The surface that this nanobody covered on its target, a CGGC domain-containing protein, was built from helices and the loops beside them. One helical stretch offered a methionine, a glutamate and a glutamine, another part presented a phenylalanine and a proline, and a loop added a cysteine and a second glutamate.

Target sequence: MKKIAILACKMIREQNLCPADAKCLVALSRKEGEFERYKNDDVSILGIMDCGGCEGNKTRAICSLLLFKTQLVALKENIDVLHIGTCMMKFCPRKDDIIAAVKEKAGIEIIEGTHKYAPPTIFGN

Starting nanobody: QVQLVESGGGLVQAGGSLRLSCAASGFTVSDKYSAWYRQAPGKEREWVAAISPYDEYTKYADSVKGRFTISRDNAKNTVYLQMNSLKPEDTAVYYCYVVYDELYWGQGTQVTVSA

Modelled complex:
Amino acid sequence: MKKIAILACKMIREQNLCPADAKCLVALSRKEGEFERYKNDDVSILGIMDCGGCEGNKTRAICSLLLFKTQLVALKENIDVLHIGTCMMKFCPRKDDIIAAVKEKAGIEIIEGTHKYAPPTIFGN
Amino acid sequence: QVQLVESGGGLVQAGGSLRLSCAASGFTVSDKYSAWYRQAPGKEREWVAAISPYDEYTKYADSVKGRFTISRDNAKNTVYLQMNSLKPEDTAVYYCYVVYDELYWGQGTQVTVSA
């Protein structure tokens, strides 16, 4: 059983460009995009967190990760992999700084990307 | 082809004003989230201000709140950043950023504020 989480772009969520995080959840359910790596595995998603917003810096993303990990410890859970959402990979001009900072603090595998669906629709258009 | 062209930068004395322009071609900015970022030498890129689709709201970094105003002229397909009460610490290359089907931004415009 692989236990994963997703780090999403707060701006994209707030602008309703990915309502309900549906692109990531649909891609995970179908094991498409970066989730193809789990085709022969059981996978469980434990949460979708965000970067804390554009007005913040990499520190907000680190805080979000640490708070999420603290909550998981309290629930006697952990994650094996953190996926950086495709929304961040495509739309965040600070993605490299955020990813580097998160990777240093994560203590787990980081995968860049989730779904490969195109804006503005859930299903590729 | 999609293009963003920033202009309006320059050298100005502290306390002065500048207006930056970001002219878009190949797509319409009125229904797109748009922002200004800046990067000073040796520093990470910093978010400065943003304007929502259809001008529903604006947001500002604490460091520029009350001094800078982001706006949009849909007839000219242009996003603006009005910068007032400029300080030496505002010295940076300023980048326009627009969210559409992918990330679009320009080459930047230099702003230099002398003491």

Every structure and every effect on binding described here came from computational prediction, and none was measured. Residues are numbered sequentially along each chain, without an antibody numbering scheme.

At the start, the binder's CDR1 laid Tyr33 against target Met11 and Gln15. In CDR2, Tyr57 hydrogen-bonded to that glutamine and Lys59 formed a salt bridge with target Glu14. Tyr97, Val99 and Leu103 of CDR3, together with framework Tyr37 and Trp105, gathered around target Phe91 and Pro93, while framework Trp47 covered target Cys54 and Glu55. Each design was made from, and compared with, the best one so far, the baseline.

The first design carried P53K, at a CDR2 proline that only grazed target Gln15. It was predicted to bind better and became the baseline. Lys53 formed a hydrogen bond with the backbone of Gln15. Proline has no hydrogen bond donor and restricts its own backbone, so the benefit may have come from losing the ring as much as from adding lysine.

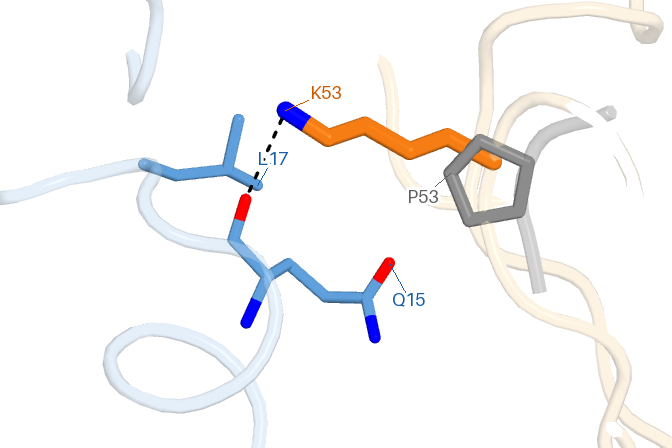
P53K beside target Gln15 and Leu17, with the old side chain in gray, the new one in orange and target residues in blue. Only one of the repeated predictions is pictured each time, with dashes for its possible hydrogen bonds; the discussion ignores those that don't recur across predictions.

Next came Y57T+Y97D+Y100F+E102M. Binder Tyr57 had bonded to target Gln15, and Tyr97 had rested on target Met11 and Pro93 while bonding to the Phe91 backbone. Tyr100 and Glu102 of CDR3 had only brushed the target. Predicted affinity fell sharply, and the nanobody could not be placed reliably. Putting a carboxylate against nonpolar side chains was a plausible cause, though the four mutations could not be separated.

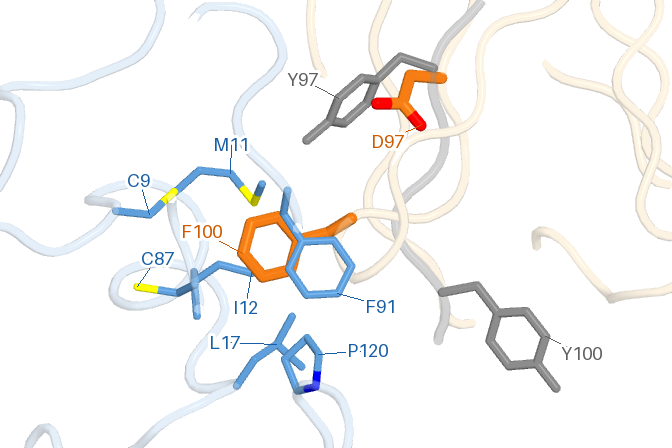
Y100F and Y97D, overlaid on the earlier pose, near target Met11, Ile12, Phe91 and Pro120.

Y33G+Y57R+Y100H replaced three binder tyrosines: the one on target Met11 and Gln15, the one bonded to Gln15, and the one skimming Phe91, Pro119 and Pro120. The result was a large predicted loss, with no dependable binding geometry. Glycine leaves nothing to fill the space of an aromatic ring, which may have contributed.

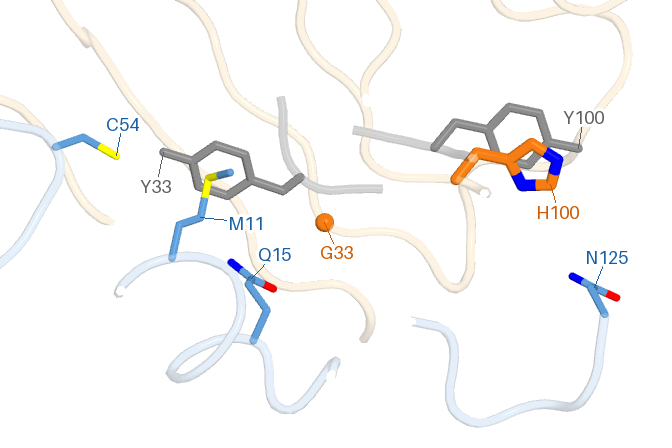
Y33G and Y100H with target Met11, Gln15, Cys54 and Asn125.

In K53D+D101S+L103I, the binder residues replaced were the lysine bonded to target Gln15, an aspartate lying against target Pro119, and a leucine on target Phe91. The combination was computed to be strongly unfavorable. Its pose was too uncertain to show whether the charge reversal in CDR2 or the reshaping of CDR3 mattered more.

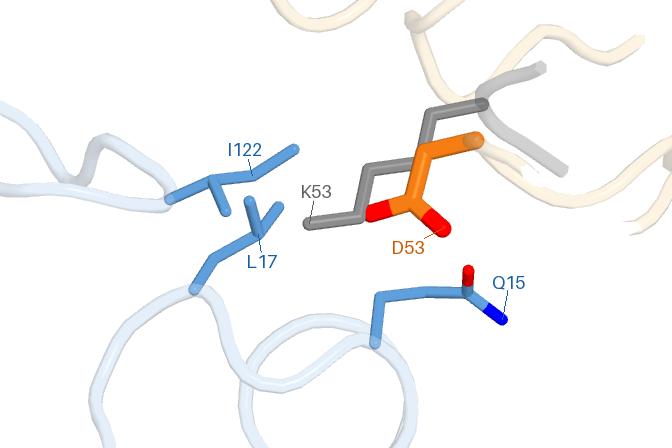
K53D with target Gln15, Leu17 and Ile122.

Y33R+K53W+Y57W+L103V changed three binder residues that met target Gln15, along with the leucine on target Phe91. This design was predicted to bind far worse, and no convincing complex emerged. Two tryptophans and an arginine may have been too much bulk around one glutamine.

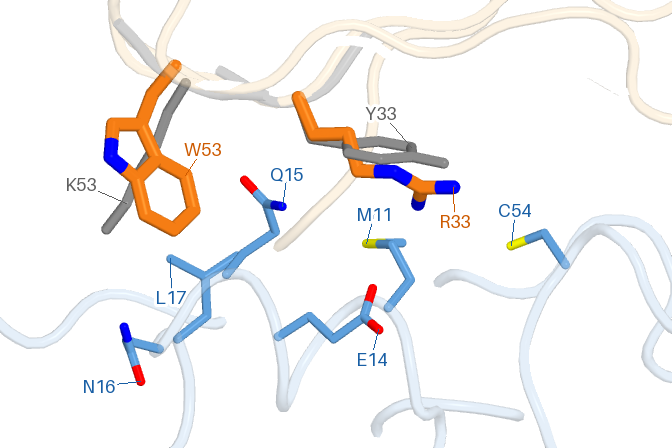
Y33R and K53W, overlaid on the earlier pose, near target Met11, Glu14, Gln15 and Leu17.

Y33I changed only the CDR1 tyrosine that lay across target Met11 and Gln15. Predicted affinity fell steeply, and the binder's placement became uncertain. Here the loss belonged to a single position. Hydrophobicity alone was apparently not enough: a short, branched isoleucine probably lacked the reach and the flat face that a ring offers to methionine and to a glutamine amide.

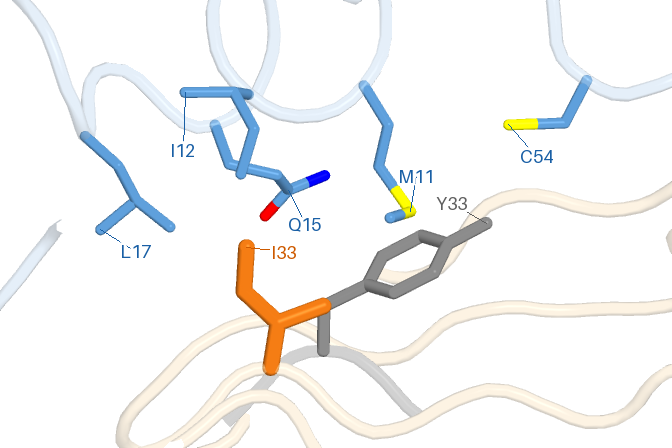
Y33I among target Met11, Ile12, Gln15, Leu17 and Cys54.

V99Q replaced the CDR3 valine nestled against target Met11 and Phe91. It was predicted to bind worse. The glutamine kept the contact with Phe91 but touched target Ile12 in place of Met11. Its amide likely gave up water in these nonpolar surroundings without finding a hydrogen bond in return.

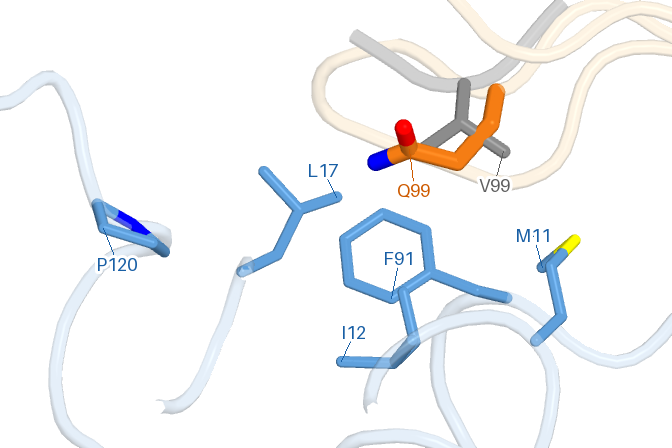
V99Q with target Met11, Ile12, Leu17, Phe91 and Pro120.

S52L+K53R+Y97E+Y100F altered two CDR2 neighbors of target Gln15, the CDR3 tyrosine bonded to the target Phe91 backbone, and the lightly engaged binder Tyr100. The predicted loss was large, leaving no trustworthy contacts to inspect. An acid had again replaced binder Tyr97, which made that mutation a suspect, although crowding by leucine at position 52 was also possible.

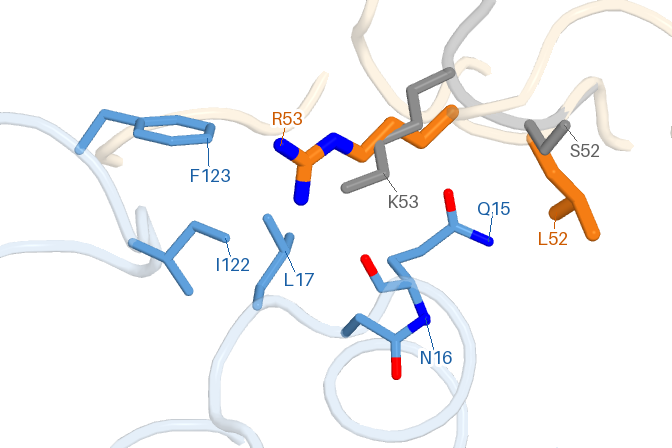
K53R and S52L, overlaid on the earlier pose, near target Gln15, Asn16, Leu17 and Ile122.

With Y33W+K59Y+Y100W, the mutations fell on the binder's ring over target Met11 and Gln15, its lysine paired with target Glu14, and its peripheral Tyr100. They were computed to be highly unfavorable, and the pose was unresolved. Tyrosine cannot keep a salt bridge, and tryptophan may have been too large for position 33, but neither explanation was tested alone.

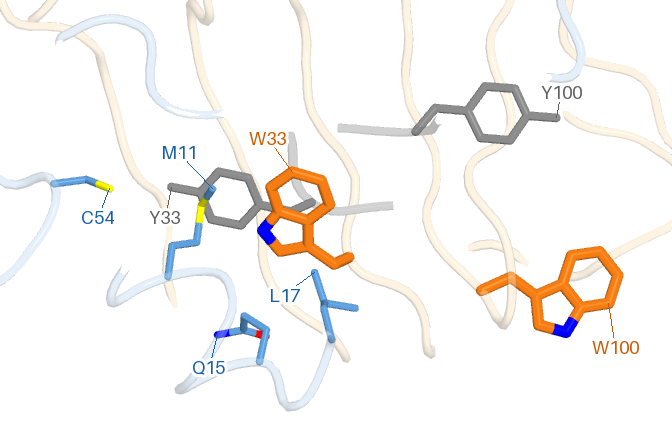
Y33W and Y100W with target Met11, Gln15, Leu17 and Cys54.

Y33D+S52T+Y97T+E102I exchanged both binder tyrosines that contacted target Met11, plus a serine and a glutamate in glancing contact with target Gln15 and Phe91, respectively. Predicted affinity dropped a long way, without a credible docking. Removing two rings presumably stripped away much of the packing. The baseline still carried P53K alone.

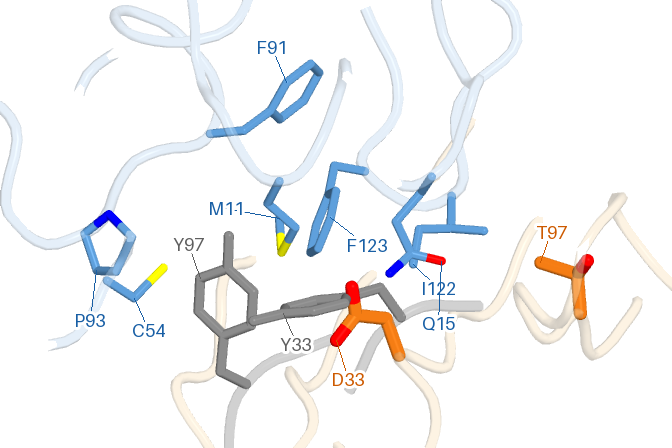
Y33D and Y97T with target Met11, Gln15, Phe91 and Pro93.

The next design was S52G+E56S+E102D+L103S. Binder Ser52 had grazed target Gln15, Glu56 had no stable partner, and Glu102 and Leu103 had met target Phe91, the first lightly and the second closely. Predicted affinity rose, and all four mutations entered the baseline. Ser103 stayed against Phe91 and added a hydrogen bond to the backbone of target Lys90. Asp102 lightly touched both of those residues, Gly52 still grazed Gln15, and Ser56 remained unengaged. Elsewhere, binder Tyr57 gained packing and a hydrogen bond with target Glu14, while binder Tyr37 lost its contact with target Arg94. The new hydrogen bonds could account for the gain, but no single mutation could be credited.

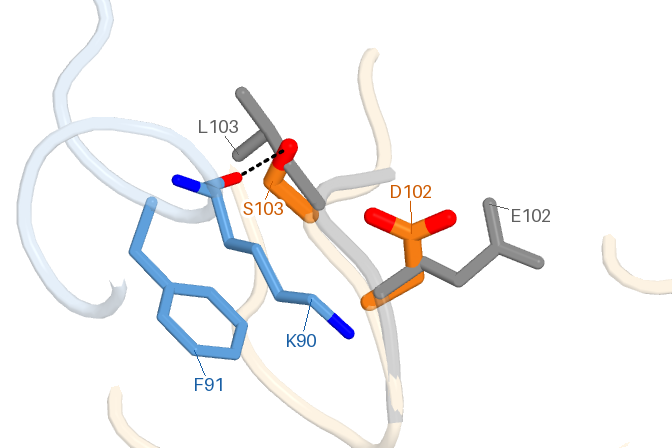
L103S and E102D beside target Lys90 and Phe91.

D31L+G52Q+Y57S involved two marginal binder contacts, Asp31 with target Gly124 and Gly52 with target Gln15, and the tyrosine now engaging target Glu14 and Gln15. It was predicted to bind much worse, and the pose shifted. Gln52 lay against Gln15 and bonded to its backbone, but Ser57 hardly reached that residue and Leu31 found no lasting partner. Binder Lys53 lost its backbone bond to Gln15, and binder Glu44 came off target Arg94. The new contacts at position 52 seemed a poor trade for those given up.

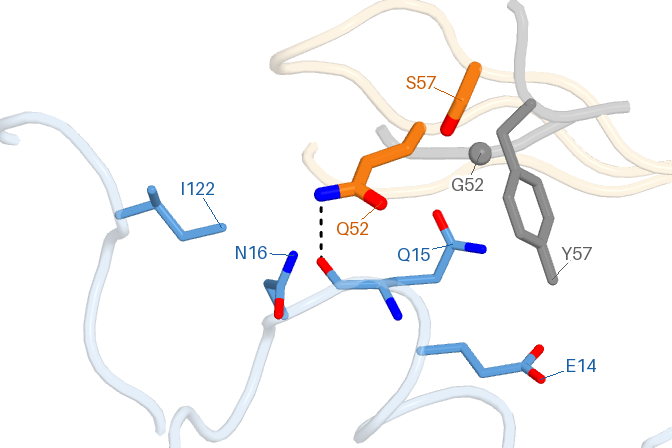
Y57S and G52Q with target Glu14, Gln15, Asn16 and Ile122.

S30Y changed a CDR1 serine that made no consistent contact with the target. Predicted affinity was essentially unchanged, and the baseline was kept. The tyrosine found no partner either. Packing of binder Glu44 on target Arg94 and of binder Tyr57 on target Glu14 disappeared without an evident cost.

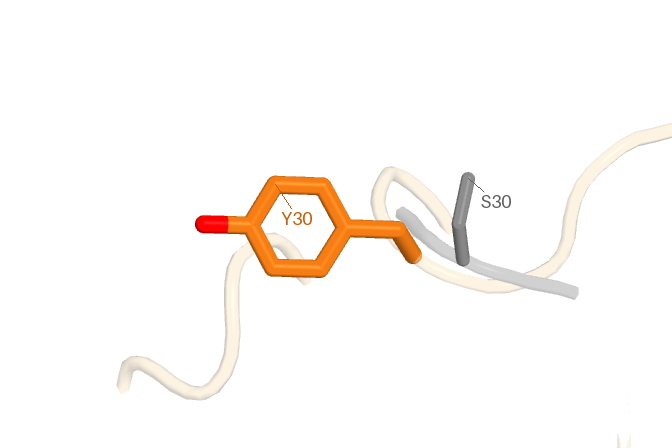
S30Y, with no target residue close enough to be drawn.

Y57L singled out the CDR2 tyrosine that bonded to target Glu14 and leaned on both Glu14 and Gln15. The mutation was computed to be unfavorable. Leucine held no steady contact with the target, and binder Glu44 again left target Arg94. This polar patch probably suited tyrosine because it offers a hydroxyl at the end of a long, flat side chain.

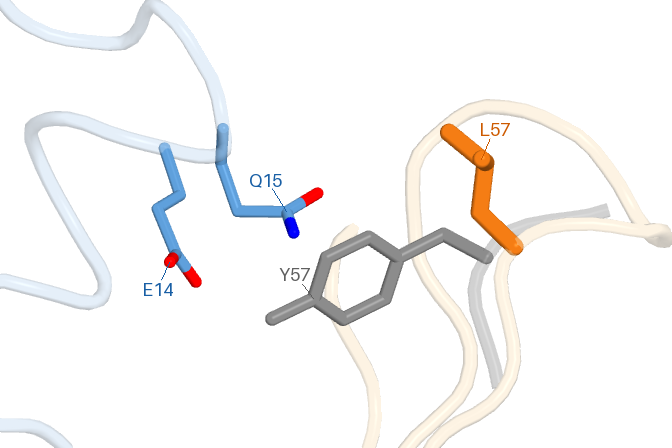
Y57L beside target Glu14 and Gln15.

Y97E+V99I+D101Y lay wholly in CDR3, where Tyr97 had bonded to the target Phe91 backbone, Val99 had sat on target Met11 and Phe91, and Asp101 had just reached target Pro119. A large predicted loss followed, with no well-defined complex. This fitted the other designs lacking Tyr97, although the added bulk at positions 99 and 101 could also have interfered.

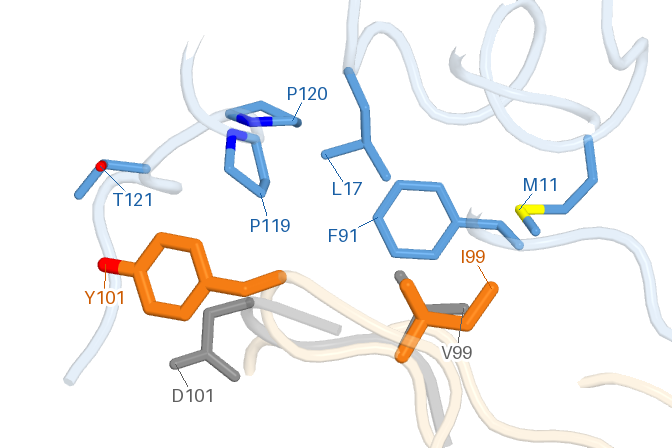
V99I and D101Y, overlaid on the earlier pose, near target Met11, Phe91, Pro119 and Pro120.

S30Y+K32S+D55G changed two CDR1 residues and one in CDR2, none in sustained contact with the target. The design was predicted to bind better and became the baseline. The new residues did not engage the target either, and binder Glu44 lost its packing on target Arg94, so the contacts did not explain the gain. Since S30Y alone had been neutral, the other mutations or the combination presumably mattered, perhaps through loop shape.

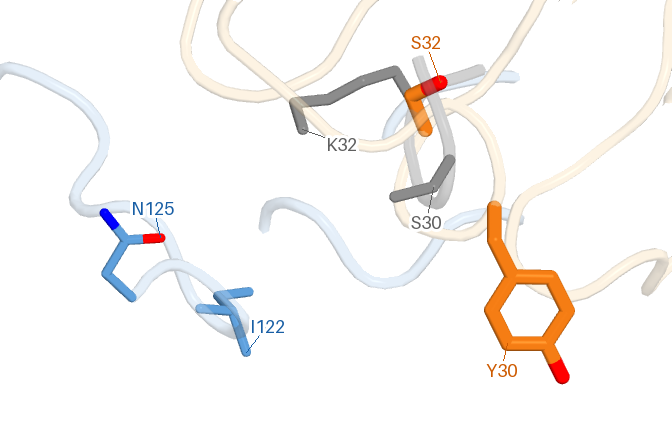
K32S and S30Y with target Ile122 and Asn125.

G52S+K53P+Y100D+S103G restored two starting residues in CDR2 and changed two in CDR3. Binder Gly52 had grazed target Gln15, while Lys53 had packed against it and made a backbone hydrogen bond. Binder Tyr100 had skimmed target Leu17 and Thr121, and Ser103 had rested on target Phe91. Predicted affinity fell heavily, and no reliable pose remained. Proline's return may have undone the earlier gain at position 53, though three other mutations came with it.

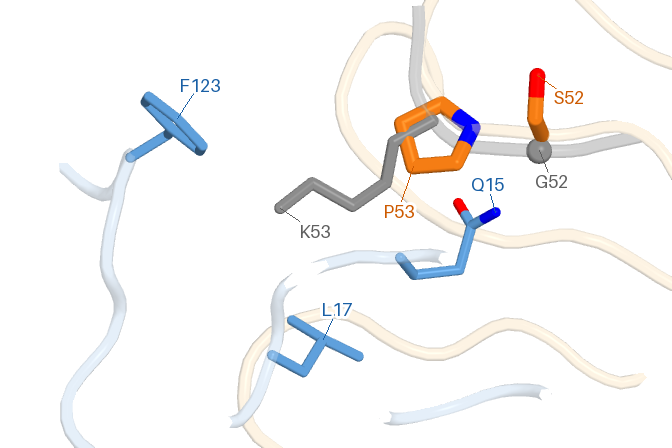
K53P and G52S, overlaid on the earlier pose, near target Gln15, Leu17 and Phe123.

The best design overall therefore carried S30Y+K32S+S52G+P53K+D55G+E56S+E102D+L103S. It was predicted to bind far better than the starting nanobody, with moderate confidence in the modelled interface.

Its sequence: QVQLVESGGGLVQAGGSLRLSCAASGFTVYDSYSAWYRQAPGKEREWVAAIGKYGSYTKYADSVKGRFTISRDNAKNTVYLQMNSLKPEDTAVYYCYVVYDDSYWGQGTQVTVSA

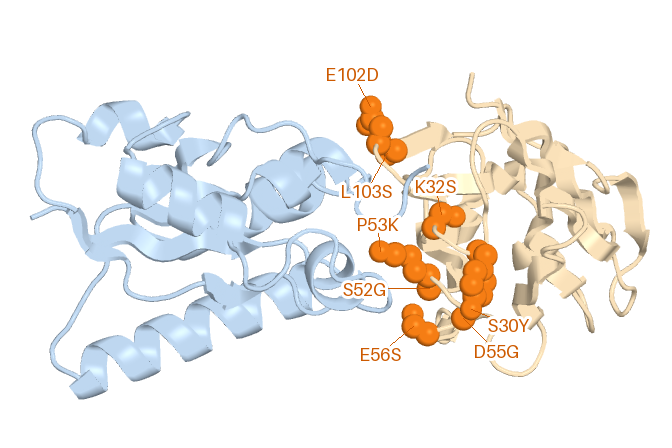
The whole final complex, with the target in pale blue, the binder in pale orange and side chains that differ from the start as orange spheres.

Around target Met11, Glu14 and Gln15, the predictions favored tyrosines at binder positions 33 and 57, the first for packing and the second for hydrogen bonding as well, and lysine over proline at 53. Single mutations supported all three preferences. In the best model, binder Lys59 also formed salt bridges with target Glu14 and Glu55, while framework Trp47 covered target Cys54 and Glu55.

Around target Phe91 and Pro93, they favored a small nonpolar valine over glutamine at binder position 99. They also appeared to favor Tyr97, which combined packing with a hydrogen bond to the target backbone, though it was never changed alone. Framework Tyr37 and Trp105, both untested, lay against Pro93. Serine sufficed at binder position 103, and Asp102 ended up paired with target Lys90. The changes to avoid, on these predictions, were trading the contacting tyrosines for small, aliphatic or charged residues, putting a polar group at 99, and returning proline to 53. The predicted gains came from adjusting the surrounding loop positions while the aromatic contacts stayed in place.